# Design review: a nanobody against a macroglobulin domain-containing protein

The target was a macroglobulin domain-containing protein from an Actinomycetota bacterium.

Target sequence, possibly a single domain: MAKKKPILQYVIMCDDVAVYQDSNKVAILGVFEQIYVEKFPAVHPKLWLLSRFTDGQGNFNTQTKIFNPEGQSIFESDKVNFELAETEVSYNINGQLVGLPLDEEGTYWVETYLEEELVNRIPFQARLTPKQEPEQNETTYH

Starting nanobody, numbered sequentially along the chain: EVQLVESGGGLVQAGGSLRLSCVASGITSLSKYVAWYRQPPGNERDWVATILNDKPIYADSVKGRFTVSRDNAKNTLYLQMNSLEPEDTATYYCWDTKRQIWGQGTLVTVSS

Co-folded model of the target and the binder:
Amino acid sequence: MAKKKPILQYVIMCDDVAVYQDSNKVAILGVFEQIYVEKFPAVHPKLWLLSRFTDGQGNFNTQTKIFNPEGQSIFESDKVNFELAETEVSYNINGQLVGLPLDEEGTYWVETYLEEELVNRIPFQARLTPKQEPEQNETTYH
Amino acid sequence: EVQLVESGGGLVQAGGSLRLSCVASGITSLSKYVAWYRQPPGNERDWVATILNDKPIYADSVKGRFTVSRDNAKNTLYLQMNSLEPEDTATYYCWDTKRQIWGQGTLVTVSS
């Protein structure tokens, strides 16, 4: 039995990704859970979707979909076939999404599929620009 | 193989009009989330117009001058461009968000 289903280590939405020329490091810029627009409907110019599968072995396919608040699909990536030769190998998906349609205010859902099965579901909000920016929670440790 | 092919570009004087077409082949229907983009010389691609659930929306720079429309029976997306300005000079692309595919582009040159 050589096949082992991988785990989805993360799904990240962000404004931009920077790759350092002299290393394999990646800077993830502007991680967000909310998009603000002046009016609906709107088009969001650009975002990045970053995903990583790890701890698996075998051949798999994956697909990402985005749904609006009414449950309509507004984005479906191509199905991507990938191989994990051994469990220490990871597969990274770094996709730029151009022109995401935001037809209404509300909760949108990013869904990740592995072998046609839903393995992750995360929300983001599309909202009208507020008069004052909402306060964000954070904790810094030393 | 799925392809999007733009046509209708050309040289036109300022104040003129052009109608662009984007035809899908290799599929039975065009996605409902399709858009027009343009790439001015030496610049990045900018969004121009989108039909979202049968509702057209436009970039501010083209609002009132451009009209996007779709004929589902012909698998064709249209962009009617009126009152063209030299700043509208660009290669125009259609974009199918759901399939993540670009067309090959059609060049529009607006002379003063």
């Amino acid at each position: 039995m050589a096949k082992k289903k991988p785990i989805l280590q993360y799904v990240i939405m962000c404004d931009d990704v920077a790759v350092y020329q002299d290393s394999n490091k990646v800077a993830i810029l502007g991680v967000f859970e909310q998009i603000y627009v002046e009016k609906f409907p709107a088009v969001h110019p650009k975002l990045w979707l970053l995903s990583r599968f790890t701890d698996g072995q075998g051949n798999f396919n994956t697909q990402t979909k985005i749904f609006n608040p009414e449950g309509q699909s507004i984005f479906e990536s191509d199905k991507v076939n990938f191989e994990l030769a051994e469990t220490e190998v990871s597969y990274n998906i770094n996709g730029q999404l151009v022109g995401l349609p935001l037809d209404e205010e509300g909760t949108y859902w990013v869904e990740t599929y592995l072998e046609e099965e839903l393995v992750n579901r995360i929300p983001f909000q599309a909202r009208l620009t507020p008069k004052q920016e909402p306060e964000q929670n954070e904790t810094t440790y030393h | 193989e799925v392809q999007l092919v733009e046509s209708g570009g050309g040289l036109v004087q300022a104040g003129g009009s052009l109608r662009l077409s984007c035809v899908a082949s290799g599929i039975t229907s065009l996605s409902k989330y399709v858009a027009w983009y343009r790439q001015p010389p030496g610049n990045e691609r900018d969004w121009v117009a989108t039909i979202l659930n049968d509702k057209p929306i436009y970039a501010d720079s083209v609002k009132g001058r451009f009209t996007v429309s779709r004929d589902n029976a012909k698998n064709t997306l249209y962009l009617q461009m009126n009152s063209l300005e030299p700043e509208d000079t660009a290669t125009y692309y259609c974009w199918d968000t759901k399939r993540q595919i670009w067309g090959q582009g059609t060049l529009v040159t607006v002379s003063s």

All structures and binding outcomes here were computed, with no experimental measurement behind them.

## Lys32Arg + Tyr33Leu + Lys98Asn

The first candidate changed the binder's Lys32 and Tyr33 in CDR1 and Lys98 in CDR3. Lys32 grazed target Gln72, Tyr33 lay against target Ile74 and Pro101, and Lys98 formed a salt bridge with target Glu76. Under this variant, interaction with the target was predicted to be disfavoured, and the starting design remained the parent.

The candidate could not be placed reliably on the target. Losing the aromatic ring or the charge pair may have hurt, but the effects could not be separated.

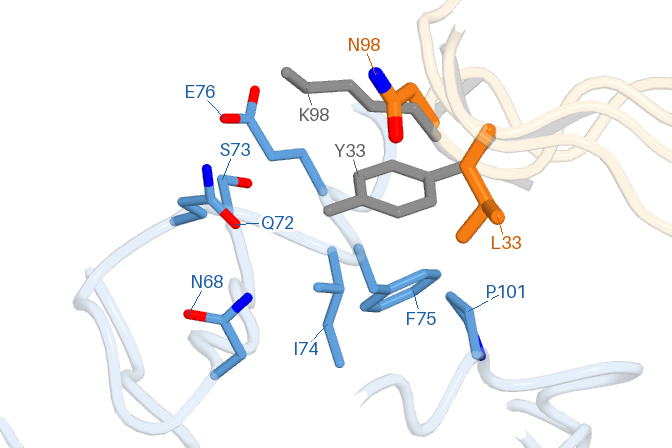
Tyr33Leu and Lys98Asn are overlaid on the parent's pose near target Ile74, Glu76 and Pro101, with old side chains gray, new ones orange and target residues blue. These views use one predicted model apiece and draw its polar contacts as dashes; a bond that most other predictions lack is treated as absent in the text.

## Tyr33Ile + Leu52Gly

Binder Tyr33 shared target Pro101 with Leu52 of CDR2, which also reached target Pro41. Should Tyr33Ile + Leu52Gly be adopted, the model indicated, the target would be held far more weakly. The parent was kept.

No dependable pose emerged. Isoleucine lacks tyrosine's flat ring and glycine has no side chain, so the pair probably removed much of the cover over the target's prolines.

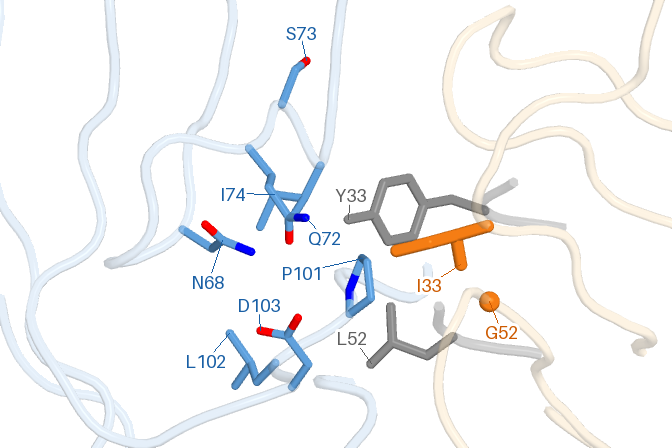
Tyr33Ile and Leu52Gly are overlaid on the parent's pose beside target Ile74, Pro101 and Asp103.

## Leu52Glu + Thr97Phe

This candidate put a charge at binder Leu52, beside target Pro41 and Pro101, and a large ring at Thr97 of CDR3, which also rested on Pro101. What Leu52Glu + Thr97Phe did to predicted binding was weaken it greatly, and neither mutation was retained.

The binding geometry was unresolved. A carboxylate is costly to bury against nonpolar prolines, and phenylalanine may have been too large for its site; either could have explained the loss.

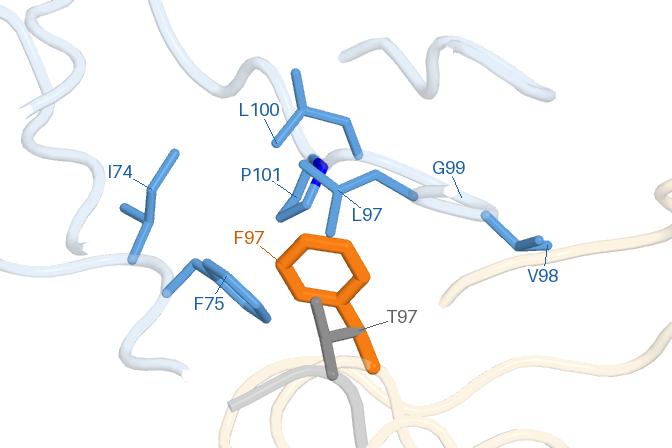
Thr97Phe is shown among target Ile74, Phe75, Val98, Gly99 and Pro101.

## Tyr33Leu + Asn53Thr

Leucine again replaced the binder tyrosine over target Ile74 and Pro101, this time with threonine for Asn53, a CDR2 residue that brushed target Gln72 and Asp103. Provided both mutations were present, the binder's hold was expected to loosen sharply. The parent stood.

No trustworthy complex was obtained. Tyr33 had now been replaced in several weaker candidates, which cast suspicion on its loss, although other mutations had always accompanied it.

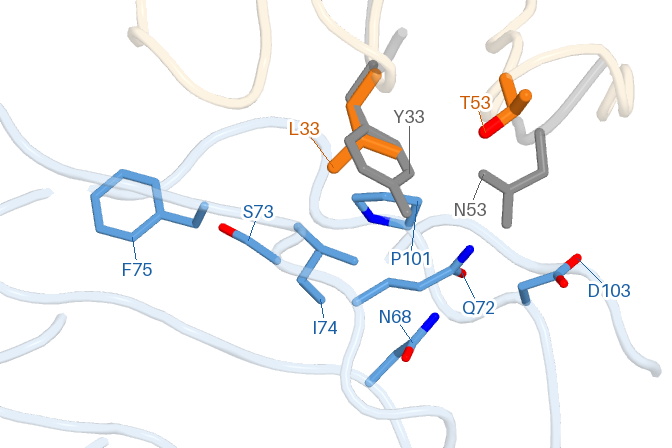
Tyr33Leu and Asn53Thr appear with target Gln72, Ile74, Pro101 and Asp103.

## Tyr33Trp

Tyr33Trp alone enlarged the binder's ring against target Ile74 and Pro101 and removed its hydroxyl. On this prediction, the mutation would make binding weaker, so tyrosine stayed.

The pose was too uncertain to read, but aromatic character alone was evidently insufficient. The site may have depended on tyrosine's size, its hydroxyl or both.

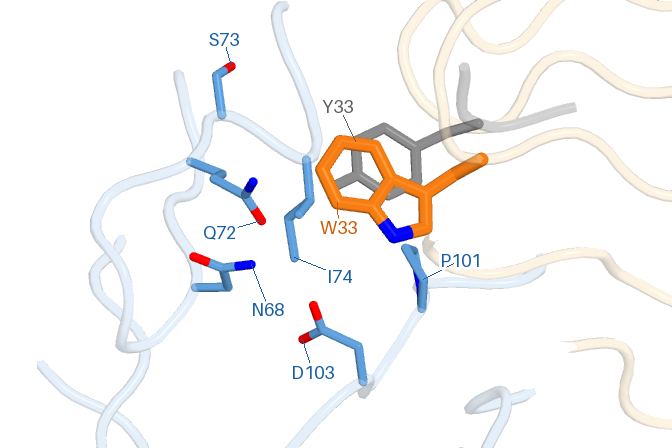
Tyr33Trp is shown beside target Ile74, Pro101 and Asp103.

## Thr97Ser

Thr97Ser removed a methyl group from the CDR3 residue resting on target Pro101, while keeping its hydroxyl. Under this variant, interaction with the target was predicted to be strongly favoured, and the candidate became the parent.

Ser97 only skimmed target Ile74, Phe75, Val98, Gly99 and Pro101. The gains appeared in its neighbours: binder Lys98 reached target Ser73, while binder Gln100 met target Leu97 and hydrogen-bonded to the backbone of target Val98. The smaller, unbranched residue probably let CDR3 settle closer to the target's strands.

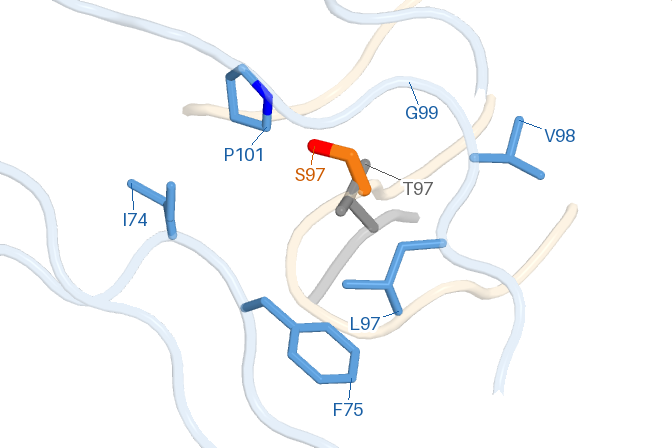
Thr97Ser is shown with target Ile74, Phe75, Leu97, Val98, Gly99 and Pro101.

## Tyr33Asp + Ser97Gln + Arg99Lys

In the new parent, Tyr33 contacted target Ile74 and Pro101 and hydrogen-bonded to target Asp103. Binder Ser97 sat lightly against the strands, and Arg99 of CDR3 grazed target Glu76. Should all three mutations be adopted, the target was expected to be held far more weakly. None was carried forward.

No reliable placement was found. Aspartate could have repelled target Asp103, and glutamine could have crowded the space that serine had freed.

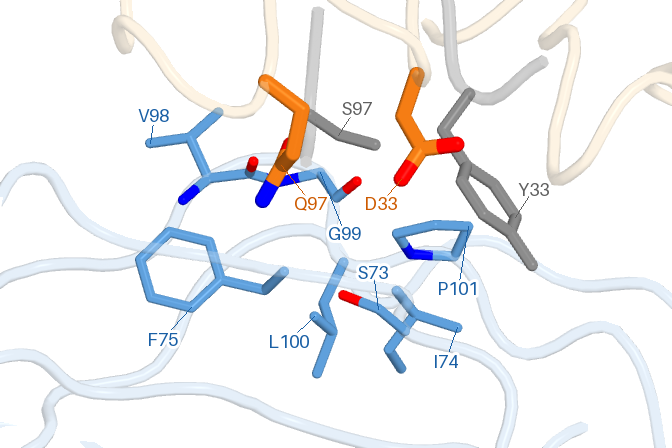
Tyr33Asp and Ser97Gln appear near target Ile74, Phe75, Gly99 and Pro101.

## Leu52Phe + Ser97Asp

Binder Leu52, against target Pro41 and Pro101, became aromatic, and Ser97, close to target Phe75 and Gly99, became acidic. What this pair did to computed binding was weaken it severely, leaving the parent in place.

The model gave no clear pose. Aspartate would plausibly have been hard to accommodate in such close, largely nonpolar surroundings, though the added bulk at position 52 may also have mattered.

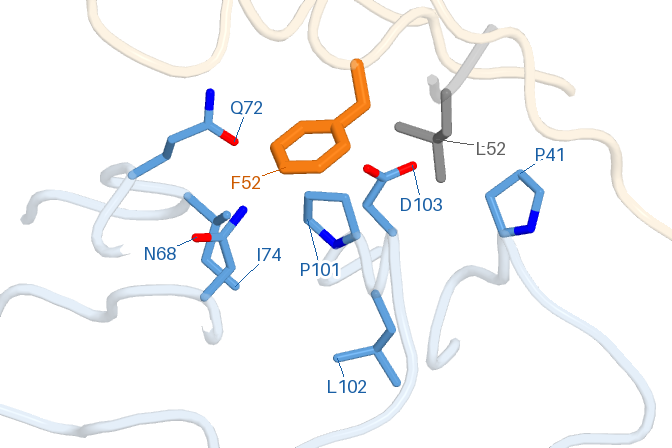
Leu52Phe is shown near target Pro41, Pro101 and Asp103.

## Val34Met

Val34Met lengthened a CDR1 side chain that had no persistent contact with the target. Provided it was present in this parent, the binder's hold was predicted to loosen greatly, and the candidate was set aside.

Met34 likewise stayed off the target, yet contacts shifted elsewhere. Binder Thr50 and Leu52 reached target Val43 and Asp103, respectively, and Ser97 hydrogen-bonded to the backbone of target Gly99. Binder Asn53 lost its hydrogen bond to the backbone of target Asp103, and binder Lys55 left target Pro41. These mixed changes hinted at an indirect effect on the loops but did not explain so large a loss.

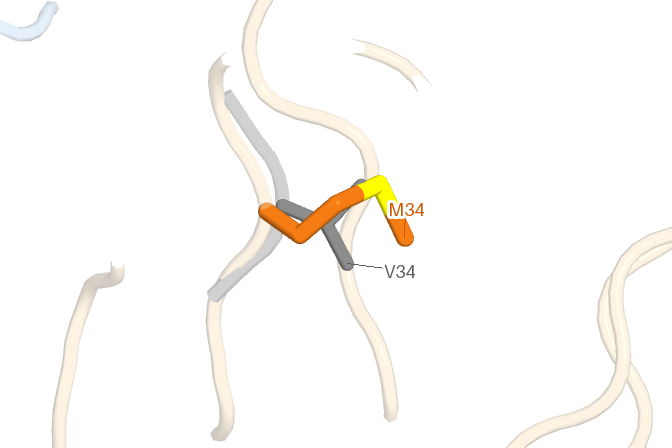
Val34Met is shown with no target residue close enough to draw.

## Leu52Ile + Lys98Phe

Binder Leu52 covered target Pro41 and Pro101, while Lys98 lay along target Ser73 to Glu76 and shared a backbone-to-backbone hydrogen bond with Glu76. On this prediction, Leu52Ile + Lys98Phe would make binding stronger. The candidate became the parent.

Ile52 kept the prolines and added target Ala42 and Asp103, and Phe98 preserved lysine's contacts, including the backbone bond. Binder Thr50 gained target Val43, while Asn53 lost its bond to the backbone of target Asp103. Isoleucine's branching may have fitted better, and a phenyl ring may have buried more of the strand, but this candidate isolated neither effect.

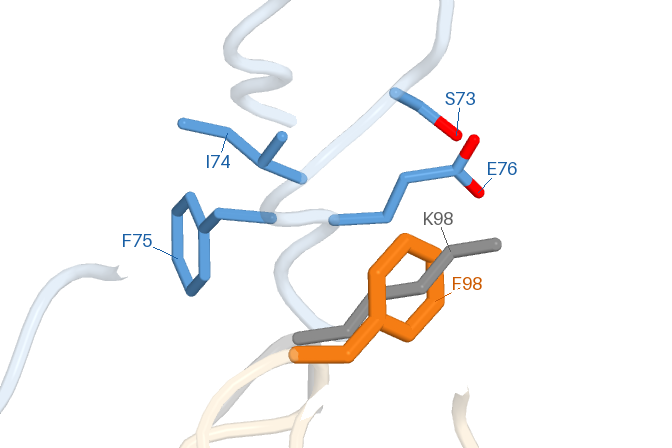
Lys98Phe is shown alongside target Ser73, Ile74, Phe75 and Glu76.

## Ile52Leu + Phe98Lys + Arg99Asn

This candidate reverted binder Ile52, over the target's prolines, and Phe98, along target Ser73 to Glu76. It also replaced Arg99, in marginal contact with target Glu76. Under this variant, the modelled interaction was strongly disfavoured, and the parent was retained.

Leu52 lost target Ala42 and Asp103. Lys98 kept its backbone bond but lost its packing against target Phe75 and Glu76, and Asn99 made no lasting contact. Packing also disappeared between binder Thr50, Trp95 and Gln100 and target Val43, Val98 and Leu97, respectively, although Asn53 regained its hydrogen bond. The drop exceeded the earlier gain, suggesting a separate cost from Arg99Asn.

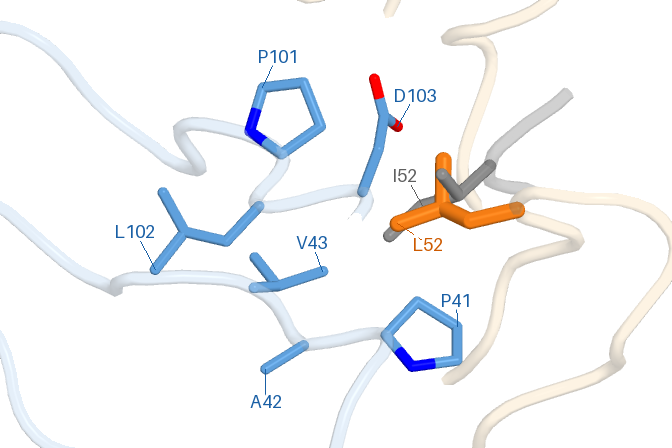
Ile52Leu is shown with target Pro41, Ala42, Pro101 and Asp103.

## Tyr33Gln + Arg99Thr

Binder Tyr33 still covered target Ile74 and Pro101 and bonded to target Asp103, while Arg99 just reached target Glu76. Should Tyr33Gln + Arg99Thr be adopted, the prediction was that the target would be held far more weakly. Both were dropped.

The complex could not be modelled with confidence. Glutamine can form hydrogen bonds but offers no ring to lay against proline, a plausible liability that could not be separated from the change at position 99.

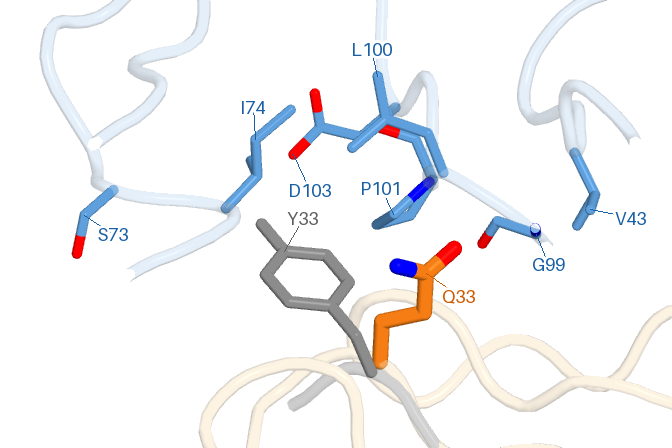
Tyr33Gln is overlaid on the parent's pose near target Ile74, Pro101 and Asp103.

## Arg99Pro

Arg99Pro changed only the binder arginine that grazed target Glu76. What it did to predicted binding was weaken it greatly, so arginine remained.

No settled pose resulted, and so light a contact hardly explained the loss. Proline restricts the backbone and removes its amide hydrogen, so it may have distorted CDR3 between Phe98 and Gln100, both of which bonded to the target's backbone. A role for Arg99 in loop shape would also fit the other candidates that replaced it.

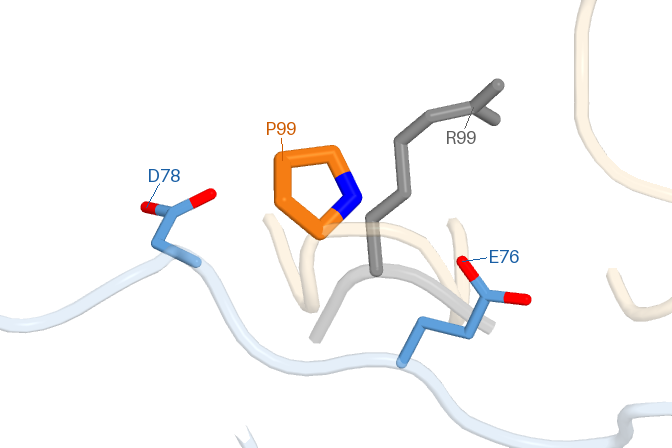
Arg99Pro is shown near target Glu76 and Asp78.

## Thr28Ser + Val34Met + Asn53Lys

Binder Thr28 and Val34, in CDR1, had no consistent target contact, and Asn53 only brushed target Asp103. Provided all three mutations were present, the binder's hold was predicted to tighten, and this candidate became the parent.

Ser28 and Met34 stayed off the interface. Lys53 hydrogen-bonded to target Gln72, and binder Ile57 gained target Val43. Lysine's longer reach offered a plausible explanation, but it was never tested alone. Val34Met had been strongly unfavourable in an earlier parent, so its effect either depended on context or was outweighed here.

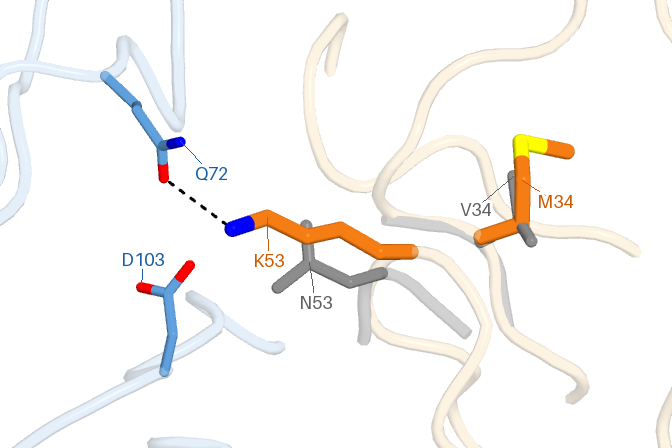
Asn53Lys and Val34Met are shown with target Gln72 and Asp103.

## Ile57Val + Phe98Lys

Ile57 of CDR2 spanned target Pro41, Ala42 and Val43, and binder Phe98 lay along target Ser73 to Glu76. On this prediction, Ile57Val + Phe98Lys would make binding weaker. The parent was unchanged.

Val57 reached only target Pro41. Lys98 kept the strand contacts and backbone bond and added a salt bridge to target Glu76. That charge pair apparently did not repay the loss of nonpolar surface, perhaps because water competes for exposed charges.

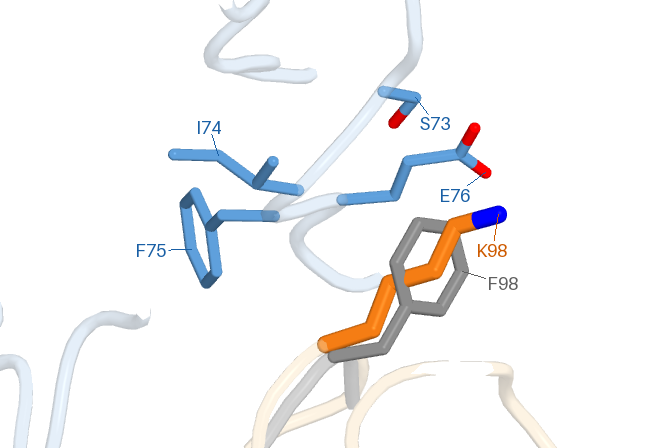
Phe98Lys is shown beside target Ser73, Ile74, Phe75 and Glu76.

## Ile57Val

Ile57Val alone shortened the binder side chain over target Pro41, Ala42 and Val43. Under this variant, predicted interaction with the target was essentially unaffected, and the parent was kept.

Val57 again touched only target Pro41, while binder Lys53 gained a salt bridge to target Asp103. The lost contacts seemed either inexpensive or compensated, which pointed to Phe98Lys as the main liability in the preceding candidate.

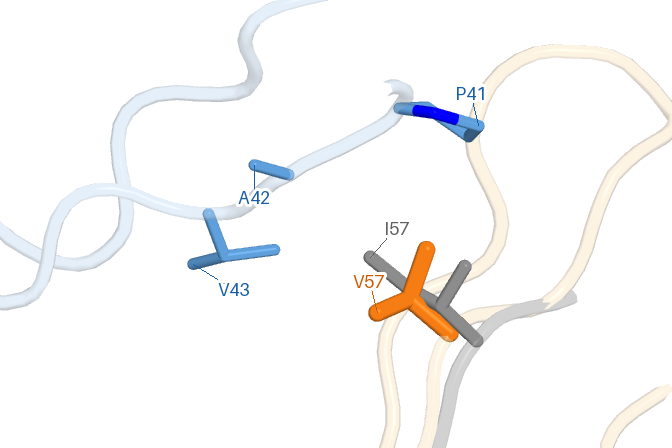
Ile57Val is shown with target Pro41, Ala42 and Val43.

## Ile57Leu

Ile57Leu moved the branch point of the same binder side chain over target Pro41 to Val43. Should it be adopted, the target was expected to be held about equally tightly. Isoleucine stayed.

Leu57 retained target Pro41 and Ala42 but not Val43. Contact with Pro41, shared by all three aliphatic residues, may have been sufficient here.

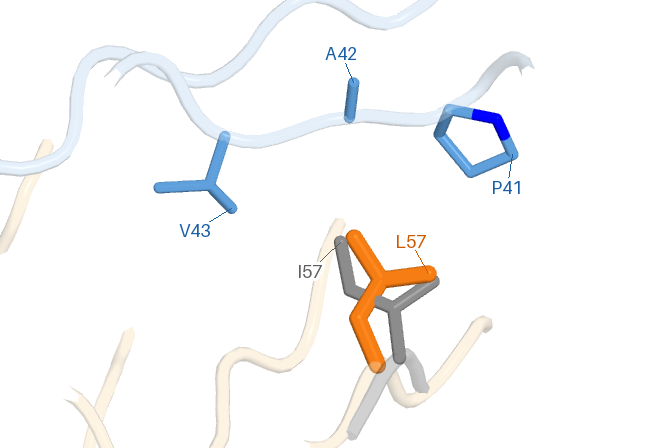
Ile57Leu is shown with target Pro41, Ala42 and Val43.

## Thr28Ser + Val34Met + Leu52Ile + Asn53Lys + Thr97Ser + Lys98Phe

The best design carried these six mutations. It was predicted to bind far better than the starting nanobody, and its interface was modelled with confidence.

Final sequence: EVQLVESGGGLVQAGGSLRLSCVASGISSLSKYMAWYRQPPGNERDWVATIIKDKPIYADSVKGRFTVSRDNAKNTLYLQMNSLEPEDTATYYCWDSFRQIWGQGTLVTVSS

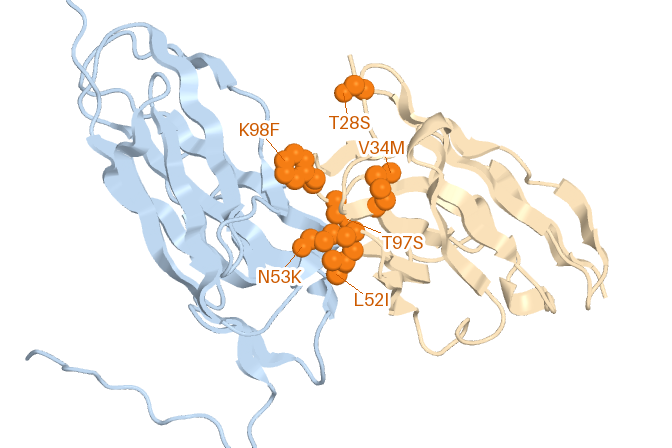
The final complex is shown with the target pale blue, the binder pale orange and the side chains that differ from the start as orange spheres.

## What the predictions favoured

The predictions favoured nonpolar cover over target Pro41, Ile74 and Pro101. Binder position 33 did best as tyrosine, which also bonded to target Asp103; even tryptophan fell short. Position 52 suited a medium aliphatic residue, and position 57 accepted isoleucine, leucine or valine. Nearby, Lys53 supplied a hydrogen bond to target Gln72, though its individual value was unresolved.

In CDR3, the preference was for small serine at 97, phenylalanine over lysine at 98, and retaining arginine at 99. Binder Phe98 bonded to the backbone of target Glu76, and binder Trp95 and Gln100 to that of target Val98. Binder Tyr37 also covered target Val98, while binder Trp47 and Thr50 covered target Val43. Positions 37, 47, 50, 95 and 100 were never varied.

The predictions argued against replacing binder Tyr33, putting proline at 99, or trading Phe98 for a salt bridge. Bulk or charge at 97, and glycine, glutamate or phenylalanine at 52, also looked unfavourable, although they appeared only in combinations. Mutations with little direct contact, as at binder positions 34 and 99, could not be assumed harmless.